# Editing a nanobody against a Wolbachia ankyrin repeat protein

The target is an ankyrin repeat domain-containing protein from an unclassified Wolbachia.

Target sequence, possibly a single domain: MNRFVTPQYFYRLINFRDQSSESTLLHQAVISNNTDAIEALLKYGANPLLKNKEGNIPLDLAQGNAREALIQSMKDQAQSKKKKVLDVIV

Starting nanobody, numbered sequentially along its chain: QVQLQESGGGLVQAGGSLRLSCAASGNSLANAVNGWYRQAPGKEREFVAGIRIELLRIYADSVKGRFTISRDNAKNTVYLQMNSLKPEDTAVYYCAVFEYVGGSEDDYNSYWGQGTQVTVSS

This is the structural model for those sequences.
């Protein structure tokens, strides 16, 4: 494929769902226990509520250190969104 | 502000290999994608390979299976390993970084290297 791949396409790819499994990059990072990828993906806009083919969100698959990293990163993103709303009101 | 420096280009026989490097200096970019593009004389610049986070790698069809993009986070350097080179791979290769700065796919800064010549002789 010789099409020009744009920055917009790369932006959207963070939530790409695999054709066969419907898993996202975040599902894969959780399964592989890749805590650095989990943190980066959430920081860069990965949607942690997308379900794979079995109906599981990434948290449903997370164990051990991956689960702790996922929960902490979701809290960090929720706090960042709360701060932005407060700044607008003030 | 990011400055990019490519290296590793040169002249190689068809079937040979080269490894391009793109070292980044300046501010650390938290939300960015690294890419390689190329431009042959008289042609438009075209996408070659891109990497965002180690899990997401994309290749143009013309290089898939022959080229591998990778990143060394400790060195802030992106590599393009080019194997089984063909004369049609001859081009100036540019590394690029796209930094997403807003909440939209349209809000990004672009940084480009100066380019490195790759010449593949038959």
């Amino acid at each position: 494929m010789n099409r020009f791949v744009t920055p917009q396409y790369f932006y959207r790819l963070i939530n790409f769902r695999d054709q066969s499994s419907e898993s996202t990059l975040l599902h894969q990072a959780v399964i592989s226990n890749n805590t650095d990828a989990i943190e980066a993906l959430l920081k860069y806009g990965a949607n942690p509520l997308l379900k794979n083919k079995e109906g599981n969100i990434p948290l449903d698959l997370a164990q051990g250190n991956a689960r702790e990293a996922l929960i902490q990163s979701m809290k960090d993103q929720a706090q960042s969104k709360k701060k932005k709303v407060l700044d607008v009101i003030v | 502000q990011v400055q990019l420096q490519e290296s590793g280009g040169g002249l190689v026989q068809a079937g040979g290999s080269l490894r391009l490097s793109c070292a980044a200096s300046g501010n650390s970019l938290a939300n960015a994608v690294n890419g390689w593009y190329r431009q042959a004389p008289g042609k438009e610049r075209e996408f070659v390979a891109g990497i965002r986070i180690e899990l997401l790698r994309i290749y143009a069809d013309s290089v898939k299976g022959r080229f591998t993009i990778s990143r060394d986070n400790a060195k802030n350097t992106v590599y393009l390993q080019m194997n089984s080179l063909k004369p049609e791979d001859t081009a100036v290769y540019y590394c690029a970084v796209f930094e997403y700065v807003g909440g939209s796919e349209d809000d990004y800064n672009s940084y480009w290297g100066q380019g490195t010549q790759v010449t593949v002789s038959s």

Every structure and change in binding described here is a computed prediction, not a measurement.

## Glu105His

Q: What happens when histidine replaces Glu105 in the nanobody's CDR3?

A: Predicted affinity decreases. The glutamate lies against the target's Gln8, Tyr11 and Arg12, forming a salt bridge with the arginine. The mutant has no dependable pose, but histidine cannot supply a negative charge, which is a likely cost. The starting design remains the running best.

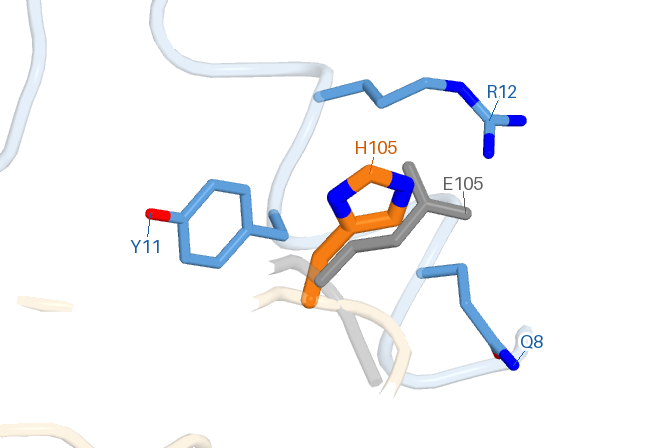
Glu105His beside target Gln8, Tyr11 and Arg12, with the old side chain gray, the new one orange and target residues blue. In every panel, a dashed line is a polar contact in that particular model; the discussion ignores those that don't recur across predictions.

## Gly103Pro

Q: How does proline fare at CDR3 position 103?

A: Predicted affinity is essentially unchanged. Both glycine and proline make a backbone hydrogen bond to the target's Tyr11, so the loop apparently tolerates a stiffer residue here. The edit is not kept.

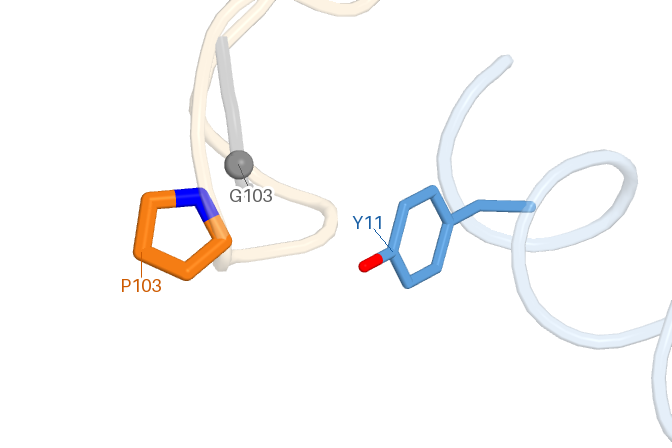
Gly103Pro next to target Tyr11.

## Tyr100Phe

Q: What does removing the hydroxyl from Tyr100 in CDR3 do?

A: The mutant is predicted to bind about as tightly. Phenylalanine still packs against the target's Pro7 and Tyr11, but loses the hydrogen bonds to their backbone. The nanobody's framework Tyr37 also loses its bond to the backbone of target Val5. The ring seems to matter more than the hydroxyl. Tyr100 stays.

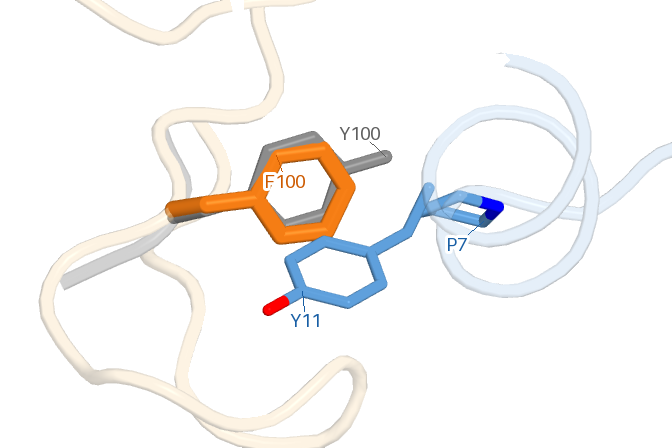
Tyr100Phe with target Pro7 and Tyr11, the old binder overlaid on the new pose.

## Ile51Gly

Q: What follows from trimming Ile51 in CDR2 to glycine?

A: The mutant is predicted to bind more weakly and is set aside. Isoleucine only grazes the target's Phe10, and the new pose is uncertain, so contacts explain little. Ile51 may instead support the shape of CDR2.

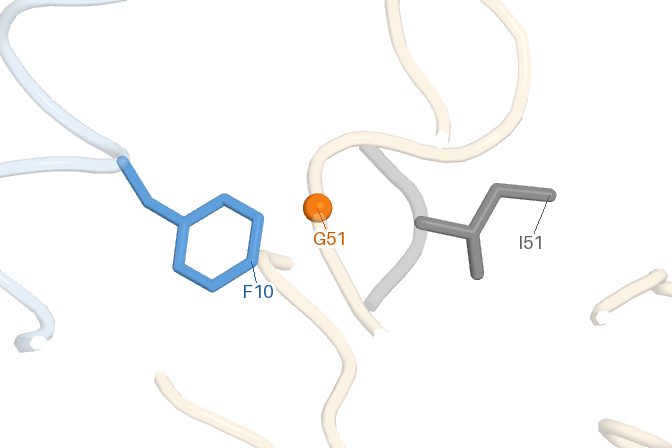
Ile51Gly near target Phe10, with the mutant placed on the earlier pose.

## Ile53Phe

Q: What does phenylalanine do in place of CDR2's Ile53?

A: Predicted affinity increases. Isoleucine rests on the target's helical Leu41 and Tyr44. Phenylalanine keeps both and also reaches Ile14 and Ala40, while the nanobody's Leu56 gains contact with target Phe10. The broad ring probably covers this hydrophobic patch more fully. This mutant becomes the running best.

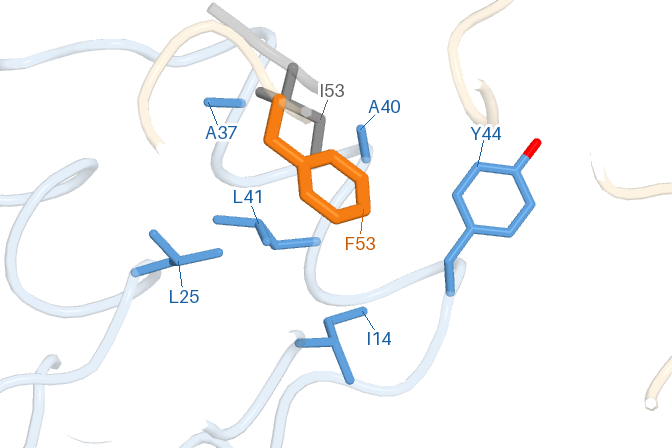
Ile53Phe among target Ile14, Ala40, Leu41 and Tyr44.

## Gly50His

Q: And histidine at Gly50, where CDR2 begins?

A: Predicted affinity decreases sharply, and the edit is dropped. Glycine just brushes the target's Phe10, and the mutant cannot be placed reliably. Having no side chain here may be what leaves room for the target's ring.

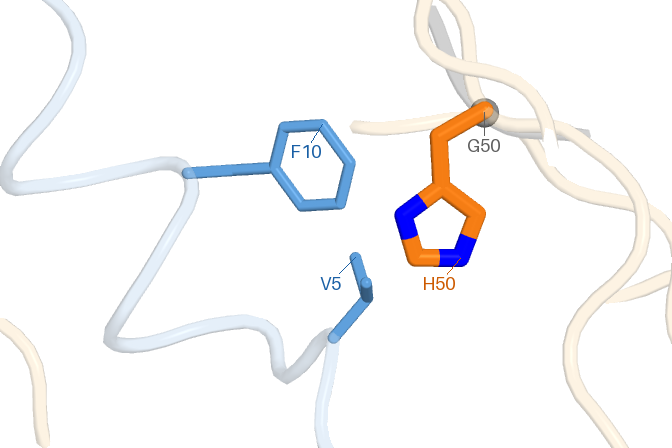
Gly50His near target Val5 and Phe10.

## Tyr100Asp

Q: How does aspartate compare with tyrosine at CDR3 position 100?

A: The mutant is predicted to bind much more weakly. No trustworthy pose replaces tyrosine's packing and hydrogen bonds with target Pro7 and Tyr11. Since phenylalanine is tolerated, the likely trouble is exchanging a ring for a short, charged group. Tyr100 is retained.

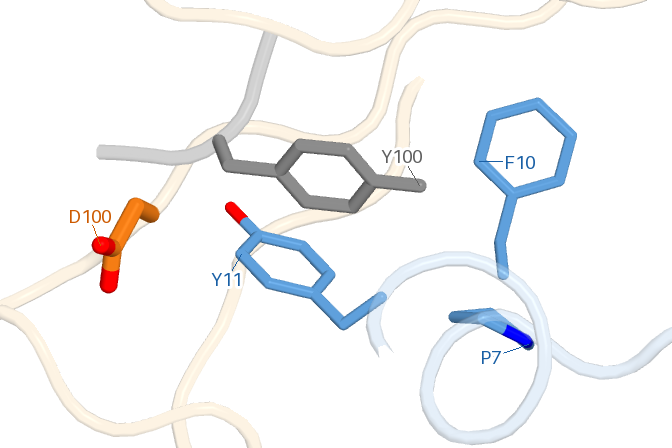
Tyr100Asp with target Pro7, Phe10 and Tyr11.

## Gly102Ile

Q: What comes of putting isoleucine at Gly102 in CDR3?

A: A large decrease in predicted affinity rules it out. Glycine hardly meets the target's Tyr11, and the mutant's position is unresolved. Perhaps the loop needs a backbone shape that a branched residue resists.

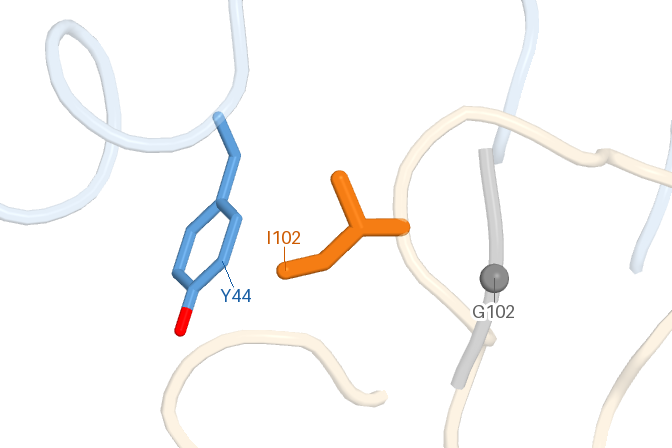
Gly102Ile near target Tyr44, with the mutant overlaid on the earlier pose.

## Leu55Tyr

Q: What is the effect of tyrosine at CDR2's Leu55?

A: The mutant is predicted to bind more weakly. Tyrosine keeps leucine's contacts with target Gln28 and Ala29 and adds Leu25. However, the nanobody's Phe53 shifts toward Leu25 too, giving up target Ile14, Ala40 and Tyr44. The bulky ring seems to disturb its neighbour's fit, and it is not adopted.

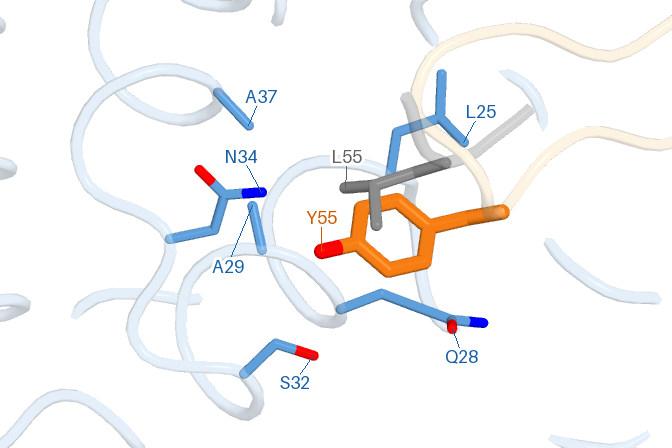
Leu55Tyr beside target Leu25, Gln28 and Ala29.

## Ser104Tyr

Q: How does tyrosine fare at Ser104 in CDR3?

A: Predicted affinity decreases greatly, so serine stays. It has only marginal contact with the target's Tyr11, and the mutant yields no clear pose. A large side chain may crowd this stretch of the loop.

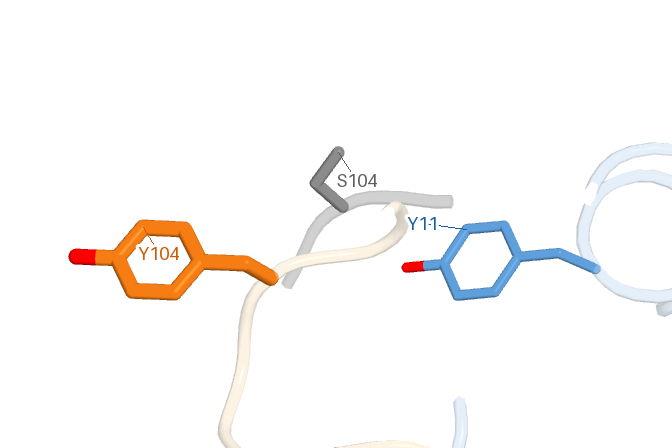
Ser104Tyr near target Tyr11, with the mutant set on the earlier pose.

## Phe98Gln

Q: What happens when CDR3's Phe98 becomes glutamine?

A: This mutant is predicted to bind far more weakly and is discarded. Phenylalanine sits against the target's Pro7, and aromatic faces pair well with proline rings. The new pose is uncertain, but a flexible amide probably makes a poor substitute.

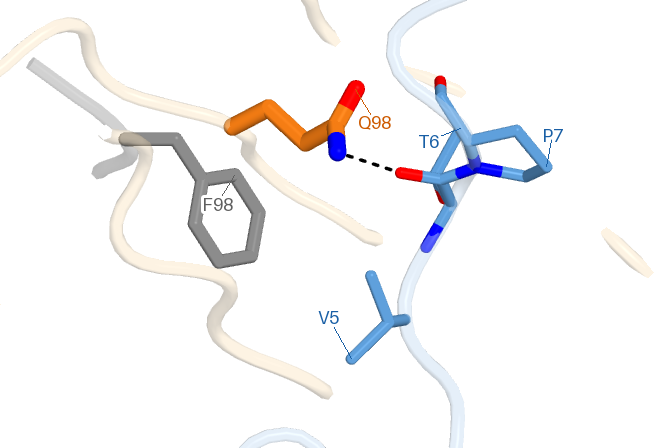
Phe98Gln with target Val5, Thr6 and Pro7.

## Phe98Asp

Q: And aspartate at the same position?

A: Predicted affinity decreases steeply, again without a reliable pose. Aspartate removes the ring that meets target Pro7 and brings a charge that is costly to bury. Both substitutions suggest a need for nonpolar surface, and Phe98 remains.

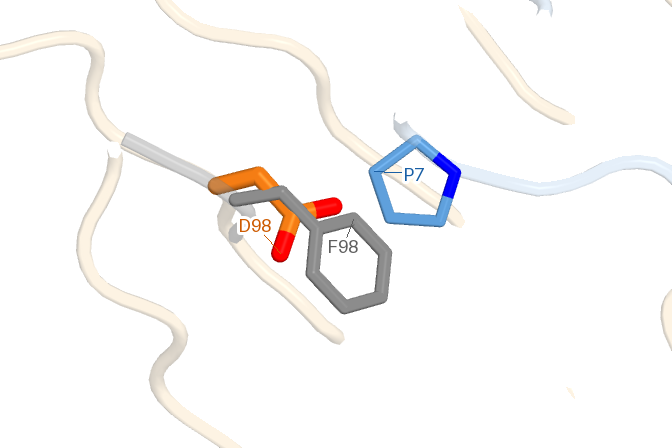
Phe98Asp near target Pro7, with the mutant laid onto the earlier pose.

## Ile51Leu and Phe98Tyr

Q: What do leucine at CDR2 position 51 and tyrosine at CDR3 position 98 do together?

A: The mutant is predicted to bind much more weakly, and neither edit is kept. Ile51 skims target Phe10 and Phe98 covers target Pro7, but the mutant's contacts cannot be trusted. Altered branching or the extra hydroxyl could be responsible; the pair cannot tell us which.

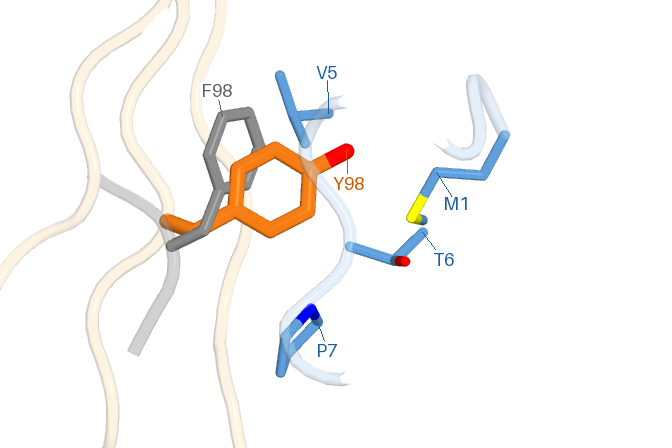
Phe98Tyr, from the double mutant, near target Val5, Thr6 and Pro7.

## Arg52Trp and Leu55Ile

Q: What about tryptophan at 52 with isoleucine at 55, both in CDR2?

A: The mutant is predicted to bind more tightly and becomes the running best. Arg52 hydrogen-bonds to the backbone of target Phe10, whereas tryptophan packs against Phe10, Tyr11, Ile14 and Tyr44. Ile55 keeps target Gln28 and exchanges Ala29 for Leu25.

Nearby, the nanobody's Asn31 moves from target Tyr44 to Ala40, its Phe53 trades Ile14 for Ala37, and its Leu56 leaves Phe10. Its Asp61 gains a hydrogen bond to the backbone of target Met1. A large ring in an aromatic-rich hollow is a plausible source of the gain, but neither edit is tested alone.

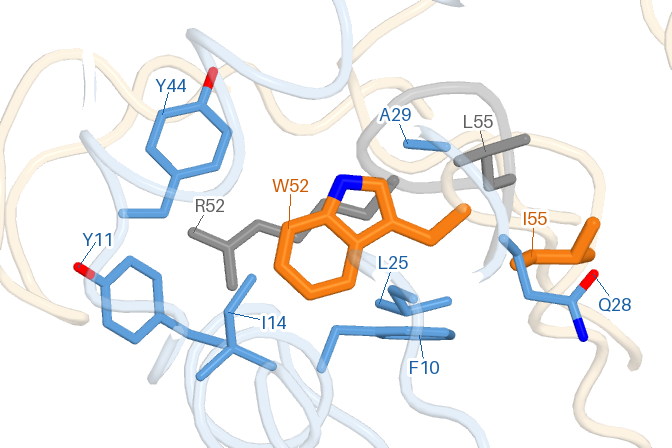
Arg52Trp and Leu55Ile among target Phe10, Tyr11, Ile14, Leu25, Gln28 and Tyr44.

## Trp52Ile and Ser104Leu

Q: What results from isoleucine at CDR2 position 52 with leucine at CDR3 position 104?

A: Predicted affinity decreases sharply, and both are dropped. In the running best, Trp52 spans target Phe10, Tyr11, Ile14 and Tyr44, while Ser104 makes a backbone hydrogen bond to Tyr11. The mutant has no convincing pose. Less coverage at 52, more bulk at 104, or both could explain it.

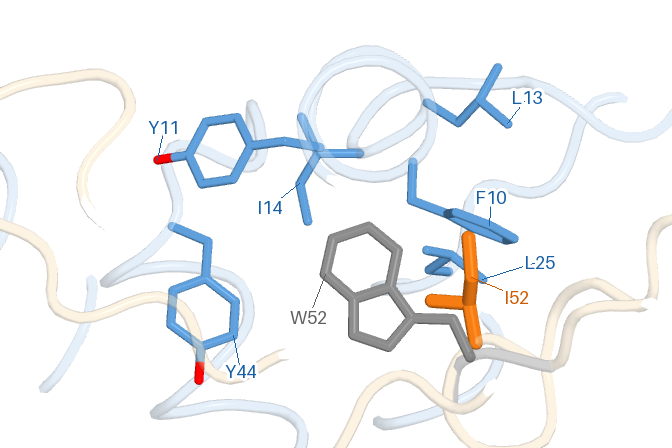
Trp52Ile near target Phe10, Tyr11, Ile14 and Tyr44, with the double mutant placed on the earlier pose.

## Ile58Ser and Val101Ser

Q: How do serines at Ile58 in CDR2 and Val101 in CDR3 fare?

A: The mutant is predicted to bind far more weakly and is rejected. Ile58 nestles against target Met1, Tyr9, Phe10 and Leu13, whereas Val101 scarcely reaches target Lys43. Losing isoleucine's hydrophobic packing is the likelier cause, though paired edits and an uncertain pose leave this open.

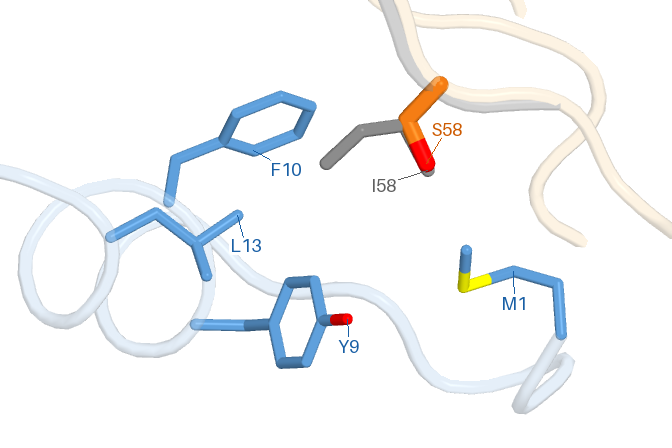
Ile58Ser near target Met1, Tyr9, Phe10 and Leu13, with the double mutant overlaid on the earlier pose.

## Glu105Pro

Q: What does proline do at CDR3's Glu105?

A: Predicted affinity decreases. Proline preserves the packing against target Gln8 and Tyr11 but loses the salt bridge to Arg12. Taken with the histidine mutant, this suggests that the negative charge matters. Glu105 stays.

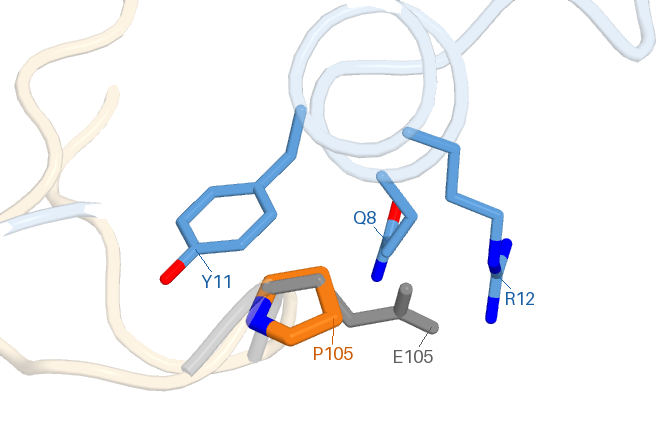
Glu105Pro beside target Gln8, Tyr11 and Arg12.

## Glu54Gly

Q: What happens when Glu54 in CDR2 becomes glycine?

A: The mutant is predicted to bind more tightly and becomes the running best. Neither residue touches the target consistently, and the nanobody's Trp52 and Ile58 lose contact with target Tyr44 and Tyr9, respectively. Contacts therefore do not explain the gain. Glycine may ease the turn of CDR2.

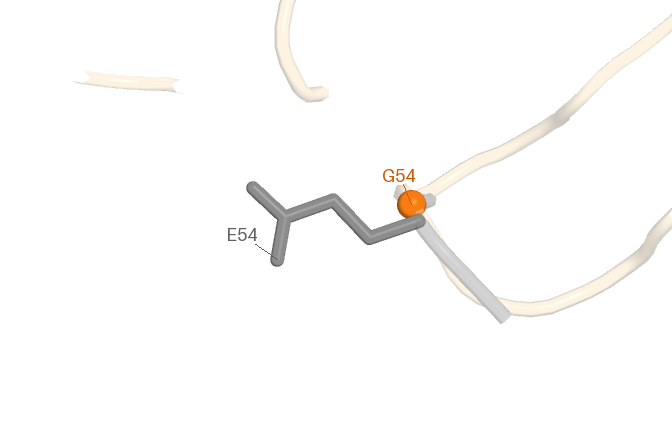
Glu54Gly, with no target residue close enough to be drawn.

## What this target wants from a binder

The best design overall carries Arg52Trp, Ile53Phe, Glu54Gly and Leu55Ile, all in CDR2. It is predicted to bind much more tightly than the starting nanobody, with a confidently modelled interface.

Final sequence: QVQLQESGGGLVQAGGSLRLSCAASGNSLANAVNGWYRQAPGKEREFVAGIWFGILRIYADSVKGRFTISRDNAKNTVYLQMNSLKPEDTAVYYCAVFEYVGGSEDDYNSYWGQGTQVTVSS

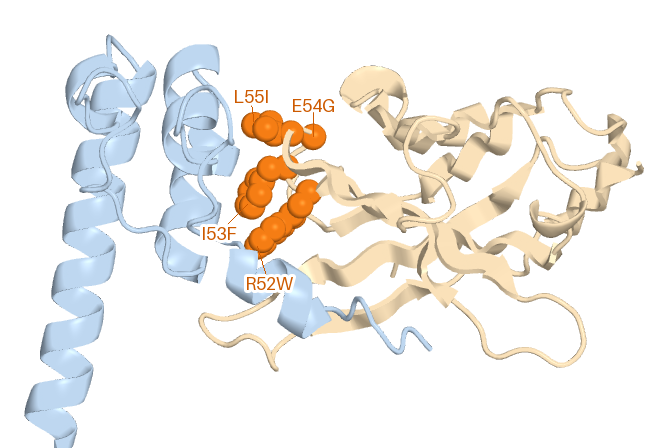
The final complex, with the target pale blue, the nanobody pale orange and side chains that differ from the start as orange spheres.

The predictions favor a hydrophobic CDR2 with large rings at 52 and 53. Trp52 covers target Phe10, Tyr11, Ile14 and Leu25, while Phe53 covers Leu25, Ala37, Ala40, Leu41 and Tyr44. Aliphatic residues at 55, 56 and 58 extend this surface, and glycine suits 54. The nanobody's Val33 and Phe47 help enclose target Phe10.

In CDR3, they favor phenylalanine at 98 against target Pro7, tyrosine or phenylalanine at 100 against Pro7 and Tyr11, and glutamate at 105 opposite Arg12. Small residues suit the loop between, where the backbone at 103 and 104 hydrogen-bonds to target Tyr11.

They disfavor bulk at nanobody positions 50, 102 and 104, tyrosine at 55, stripping the side chain from 51, replacing the rings at 98 or 100 with small polar groups, and removing the charge at 105.